User: The target is an adaptor protein ClpS core domain-containing protein from Micromonosporaceae.

Target sequence: MTIVWDDPVNLMSYVTWVFQKLFGYSKEKAEQLMMDVHTKGKAVVSTGARERMEMDANQLHGYGLWATVDRA

Starting nanobody, numbered sequentially along the chain: QVQLQESGGGLVQPGGSLRLSCAASGLDLSLYPMGWFRQAPGKEREFVAMISARGSYADYADSVKGRFTISRDNGKNTVYLQMDSLKPEDTAVYYCAAFNFRGLDYRDPSSYDSWGQGTQVTVSS

This is the structural model for those sequences.
């Protein structure tokens, strides 16, 4: 699993946009994931093989988001 | 210049309590997930606890769940580890650390790039 963590710097609208940009999610799904980050401190934003999850985390780092990989 | 400084270690009897503090300078802790690790003699540094940057999420090693509590006071730029019901197996040097922005795994010491020098905790009768 790729997990995005809440941070005090990035705006909620920016986070929503990144999820749509990187993962092709609908605005509704991207907003739900962003709300989970904001309200729960984290959200699972993608799942799959570890190599793909590490790629996704590195891409999120490129957009300035805190991202980790956790075991499925 | 980043410095993390642990304090609050010492010698306690089994069943006792200690509260560790980790104060930071040169780093705004409110921006960082933080972790506590420990290292017993002859063993690898192991994960104890982590807390998210705003404190909304925390996780613990199974061996300390229900006994240890991680917390943070971002106004004081400090992270704490409250250790209750201490056991001889908890004897170790305890380290606090700041998560690396590019780290992939908060349980892995290699995902942290700023470390304190450690504080000794000894649980012995």
């Amino acid at each position: 699993m790729t997990i995005v963590w809440d941070d005090p710097v990035n705006l909620m609208s920016y986070v929503t946009w990144v999820f749509q940009k990187l993962f092709g999610y609908s605005k509704e799904k991207a907003e739900q994931l962003m709300m989970d980050v904001h309200t729960k401190g984290k959200a699972v934003v993608s799942t799959g093989a570890r190599e793909r999850m590490e790629m996704d985390a590195n891409q999120l780092h490129g957009y300035g988001l805190w991202a980790t990989v956790d075991r499925a | 210049q980043v410095q993390l400084q642990e304090s609050g270690g010492g010698l306690v009897q089994p069943g006792g309590s200690l509260r560790l503090s980790c104060a930071a300078s040169g780093l705004d802790l409110s921006l960082y997930p933080m972790g506590w690790f420990r290292q017993a003699p002859g063993k690898e540094r192991e994960f104890v606890a982590m807390i998210s940057a705003r404190g909304s999420y925390a996780d613990y090693a199974d061996s300390v769940k229900g006994r240890f509590t991680i917390s943070r006071d971002n106004g004081k730029n400090t992270v704490y580890l409250q250790m209750d019901s201490l056991k001889p197996e908890d004897t170790a040097v305890y380290y606090c650390a700041a998560f690396n922005f590019r780290g992939l795994d908060y349980r892995d010491p290699s995902s942290y790039d700023s470390w304190g020098q450690g504080t000794q905790v000894t649980v012995s009768s």

Reply: All structures and effects on binding described here come from computer predictions, with no laboratory measurement behind them.

User: What does S56K, in the nanobody's CDR2, do?

Reply: It is predicted to improve binding. S56 only grazes the target's K40 and G41, whereas the longer lysine rests against G41, and the binder's S52 gains contact with the target's W5. The closer fit may explain the gain. This mutant becomes the parent sequence.

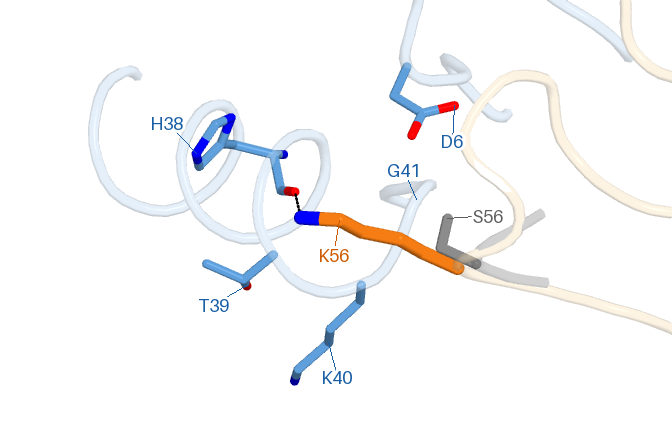
S56K near the target's K40 and G41, with the old side chain gray, the new one orange and target residues blue. In every panel, a dashed line is a polar contact in that particular model; a bond that most other predictions lack is treated as absent in the text.

User: How about L104Y in CDR3?

Reply: Computed binding goes down. The backbone hydrogen bond to the target's V69 survives, but the side chain leaves E54 for A57 and H61 in the target's helix. The ring may be too bulky to sit where leucine does, so L104 stays.

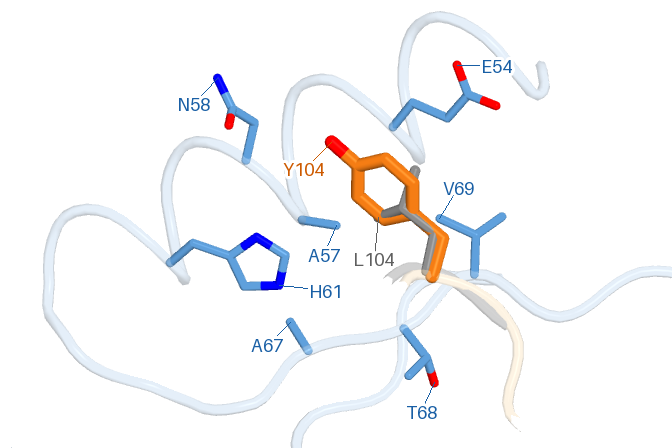
L104Y with the target's E54, A57, H61 and V69.

User: And S52H in CDR2?

Reply: It is expected to hurt badly, and the mutant has no reliable docked structure. The small serine lies against the target's W5, where there is probably too little room for a histidine ring.

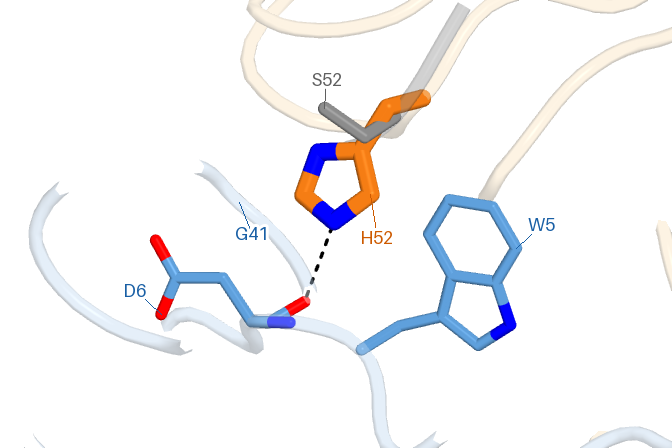
S52H beside the target's W5, D6 and G41.

User: What if CDR2 takes R54L and K56P together?

Reply: Predicted binding is greatly reduced, leaving no trustworthy pose. In the parent sequence, R54 touches the target's D6 and hydrogen bonds to H38, while K56 meets G41. Leucine's side chain cannot make that bond, and proline may distort the loop. Either change could be responsible.

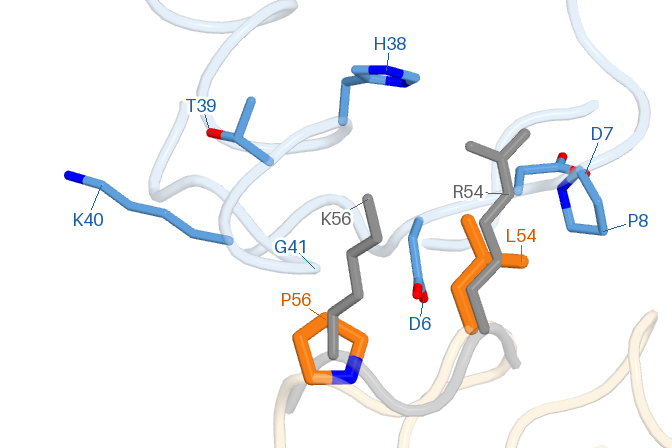
R54L and K56P near the target's D6, H38 and G41.

User: What happens with F99M and F101L in CDR3?

Reply: The pair is predicted to impair binding. Both new side chains still touch the target's W66, but position 99 loses T68, and position 101 stops lying against H61, G64 and L65, though its backbone bond to H61 holds. The binder's L31 gains a backbone hydrogen bond to W66, while S52 loses the target's W5. Flat rings seem to cover this patch better, although their separate roles are unresolved.

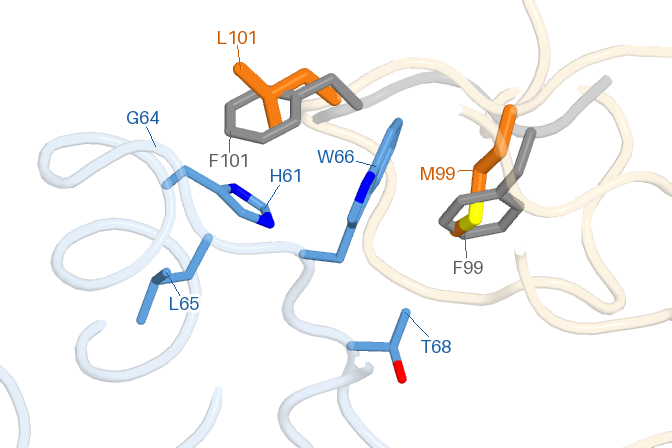
F99M and F101L with the target's H61, G64, L65, W66 and T68.

User: Does Y32L in CDR1 make a difference?

Reply: Predicted binding is essentially unchanged. Leucine leans on the target's W66 as tyrosine does, suggesting that a nonpolar contact is enough here. The parent sequence keeps Y32.

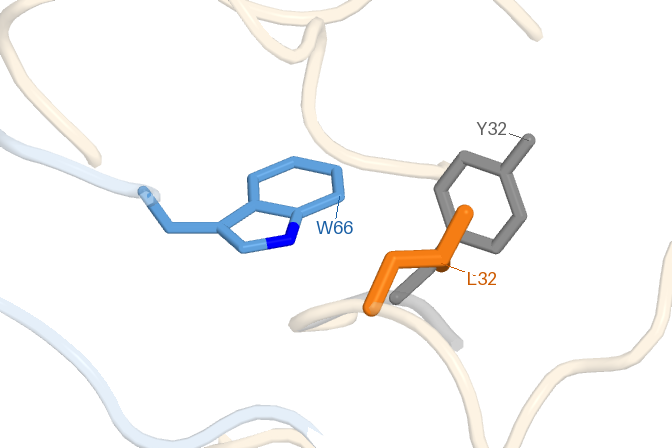
Y32L next to the target's W66.

User: What about S52T with K56R, both in CDR2?

Reply: Computed binding falls sharply. T52 still touches the target's W5, and R56 trades contact with G41 for a hydrogen bond to the backbone of H38. Meanwhile, the binder's R54 and F101 lose their hydrogen bonds to the target's H38 and H61, respectively. Threonine's extra methyl or arginine's larger tip may shift the fit.

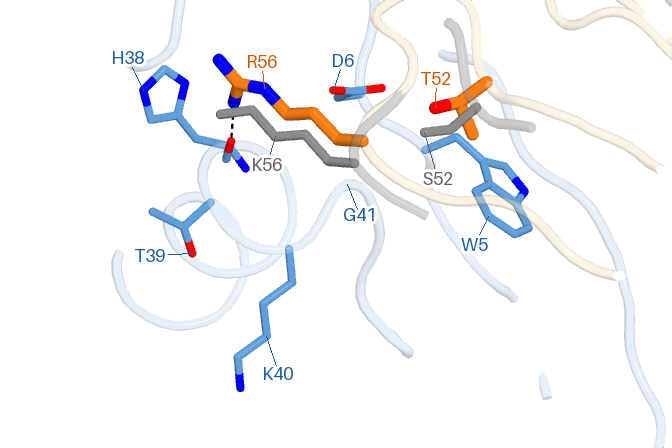
S52T and K56R near the target's W5, H38 and G41.

User: And K56R paired with F99I in CDR3?

Reply: This combination is expected to hurt. R56 merely brushes the target's D6 and the stretch from H38 to G41, while I99 keeps W66 but loses T68. The binder's G103 gains a backbone hydrogen bond to W66, but its Y32, S52 and F101 lose their packing against W66, W5 and H61, respectively. The interface appears looser, though neither change can be singled out.

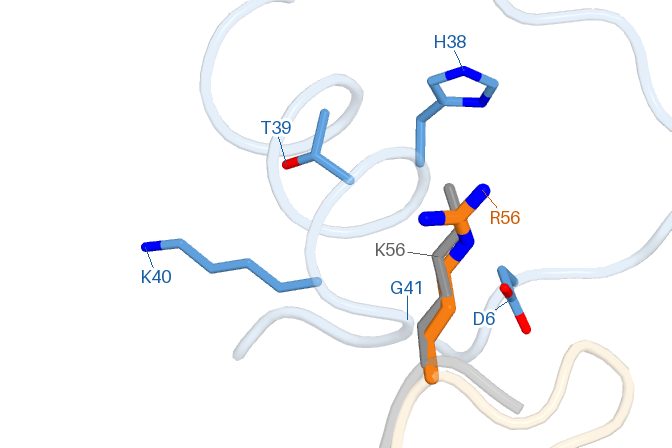
K56R with the target's D6 and H38 through G41.

User: How does a mutant with L31Y in CDR1 and R102Y in CDR3 fare?

Reply: Predicted binding is improved. Y31 keeps leucine's contact with the target's P8 and extends to V9. Y102 settles against the target's H61, which arginine hardly reaches. The added ring contacts plausibly outweigh the loss of the hydrogen bond from the binder's R54 to H38. Both changes enter the parent sequence, with their individual shares unknown.

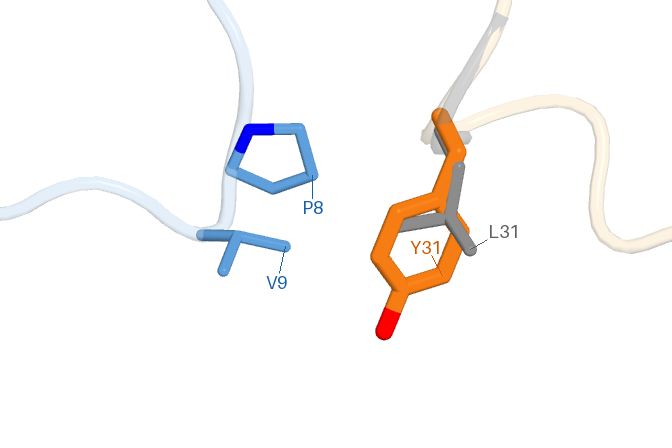
L31Y beside the target's P8 and V9.

User: What does Y57R in CDR2 do?

Reply: It is predicted to impair binding severely, and no dependable complex emerges. Y57 lies against the target's W5 and K42. Arginine would remove the aromatic ring and put a positive charge beside that lysine, both likely drawbacks.

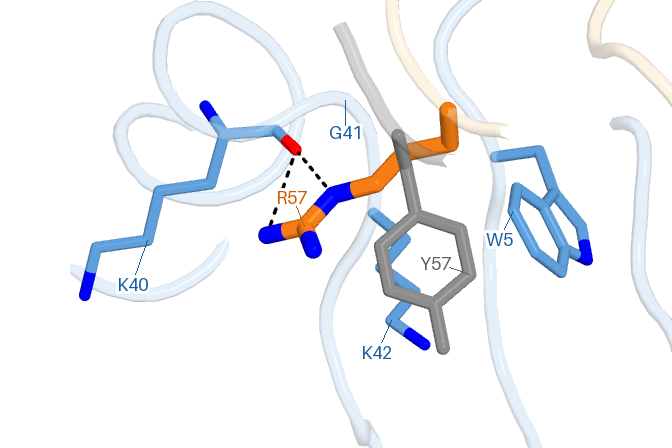
Y57R near the target's W5 and K42.

User: What about G103E and R107M in CDR3?

Reply: Computed binding goes down steeply, with the nanobody's placement left uncertain. G103 skims the target's H61, A67 and T68, and R107 forms a salt bridge with the target's D70. Glutamate may crowd the loop or restrict its backbone, and methionine cannot pair with a charge. Their effects cannot be separated.

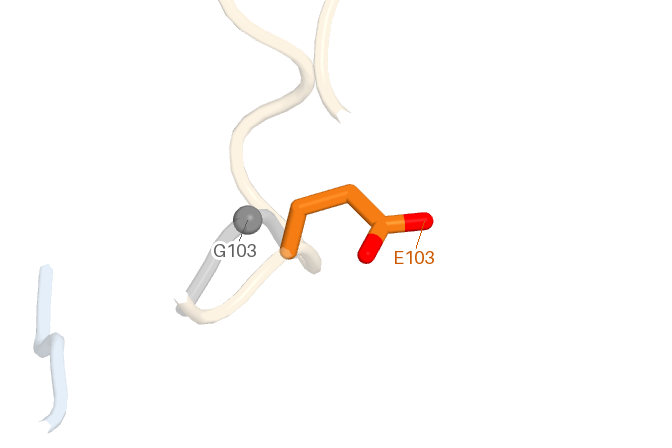
G103E, with no target residue near enough to be drawn.

User: And F99R with L104V, also in CDR3?

Reply: Together they are expected to hurt greatly, and the mutant finds no convincing position on the target. Arginine puts a charge where F99 covers the target's W66 and T68. Valine is shorter than L104, which reaches the target's E54, and its branching might disturb the backbone bond to V69. Either could contribute.

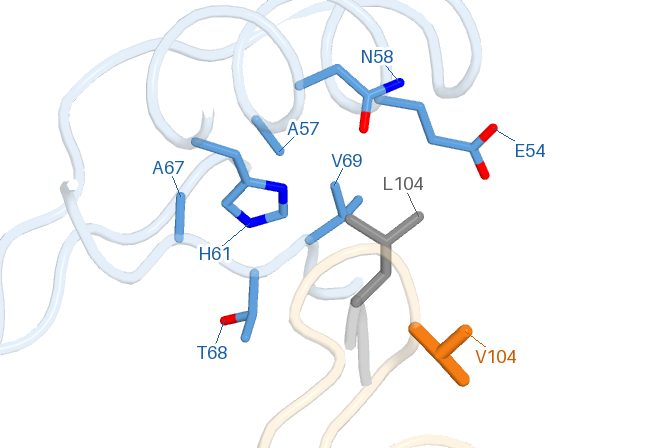
L104V laid onto the parent sequence's pose, near the target's E54 and V69.

User: What comes of Y32F in CDR1?

Reply: Computed binding stays about level. Phenylalanine keeps the contact with the target's W66, so the hydroxyl seems dispensable, as with leucine. The binder's K56 loses its contacts with the target's K40 and G41 at no evident cost. Y32 remains.

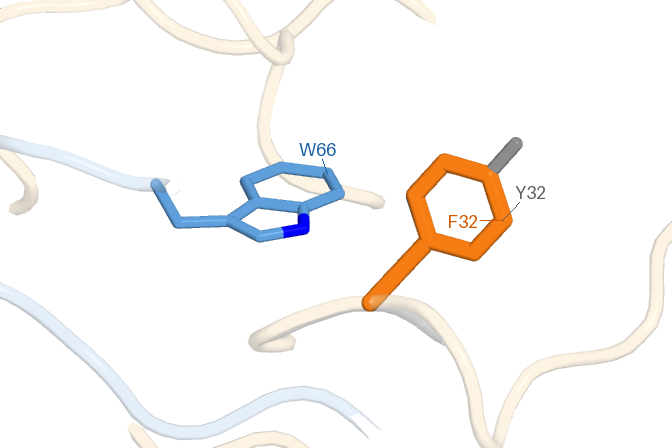
Y32F against the target's W66.

User: How about Y102N in CDR3?

Reply: Predicted binding is reduced. Asparagine scarcely reaches the target's H61, against which tyrosine rests. The binder's K56 again loses the target's K40 and G41, but Y32F tolerates that, so the missing ring is the likelier cause.

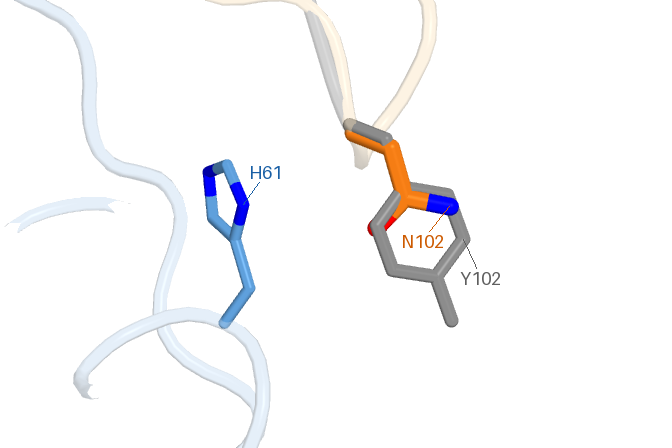
Y102N near the target's H61.

User: What if K56S in CDR2 accompanies F99L in CDR3?

Reply: The pair is expected to hurt. Serine gives up lysine's close contact with the target's K40 and G41, and L99 holds W66 but loses T68, as methionine and isoleucine do. Because this undoes a favorable change at 56, the decline cannot be pinned on F99L alone.

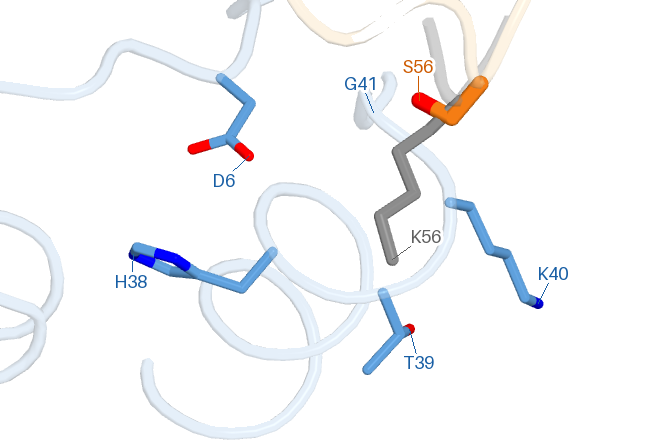
K56S beside the target's K40 and G41.

User: And A53S in CDR2 with Y106V in CDR3?

Reply: Computed binding goes up. A53 makes only glancing contact with the target's D6, whereas serine hydrogen bonds to both its side chain and its backbone. V106 touches the target's W5, as tyrosine does. The binder's R54 regains its bond to H38, while L104 loses E54 and R107 loses its salt bridge to D70. The new hydrogen bonds are a plausible source of the gain, but neither change is tested alone. Both join the parent sequence.

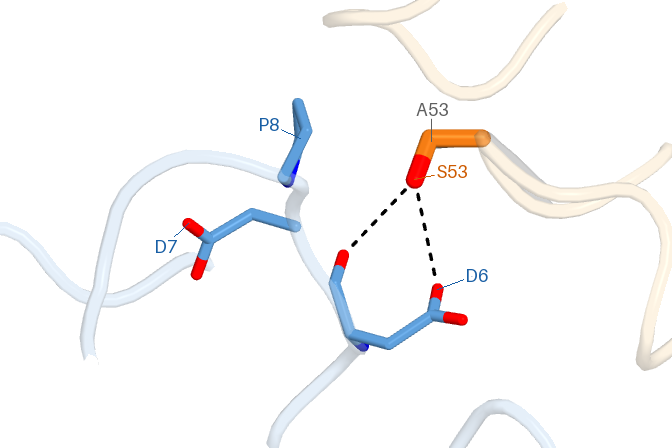
A53S with the target's D6, D7 and P8.

User: Which design is best overall?

Reply: The one carrying L31Y, A53S, S56K, R102Y and Y106V. Its predicted binding is far better than the starting nanobody's, and its interface is modelled with confidence.

Its sequence is: QVQLQESGGGLVQPGGSLRLSCAASGLDLSYYPMGWFRQAPGKEREFVAMISSRGKYADYADSVKGRFTISRDNGKNTVYLQMDSLKPEDTAVYYCAAFNFYGLDVRDPSSYDSWGQGTQVTVSS

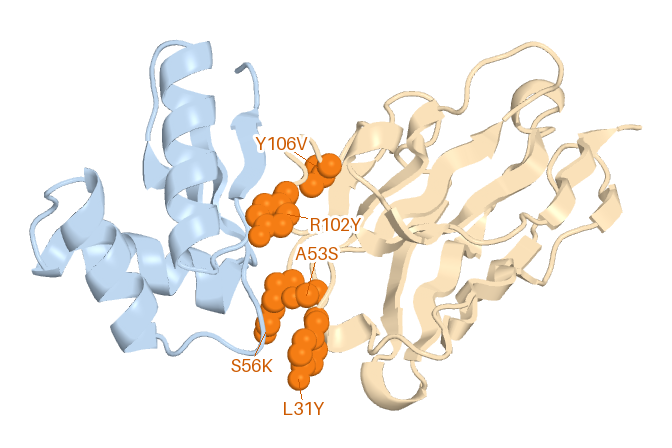
The final complex, with the target pale blue, the binder pale orange and side chains that differ from the start as orange spheres.

User: So what does this target want from a binder?

Reply: The predictions favor covering two patches centered on the target's tryptophans. Around W66, H61 and T68, they favor rings at the binder's F99, F101 and Y102, although only 102 is changed on its own. The binder's P33 and Y32 also meet W66, and leucine or phenylalanine serves about equally at 32. Nearby, L104 bonds to the backbone of the target's V69 and is preferred over tyrosine.

Around the target's W5, the favored binder has M50, a small S52, an aromatic Y57 and a nonpolar contact at 106, where valine suffices. At the edges, it places Y31 over the target's P8 and V9, a hydroxyl at 53 for D6, R54 by H38, and K56 against K40 and G41.

The predictions argue against bulk at 52 or 104, arginine at 57 and asparagine at 102. Replacing R54, F99, F101, G103 or R107, or putting proline or arginine at 56, also looks risky, though that evidence comes entirely from paired changes.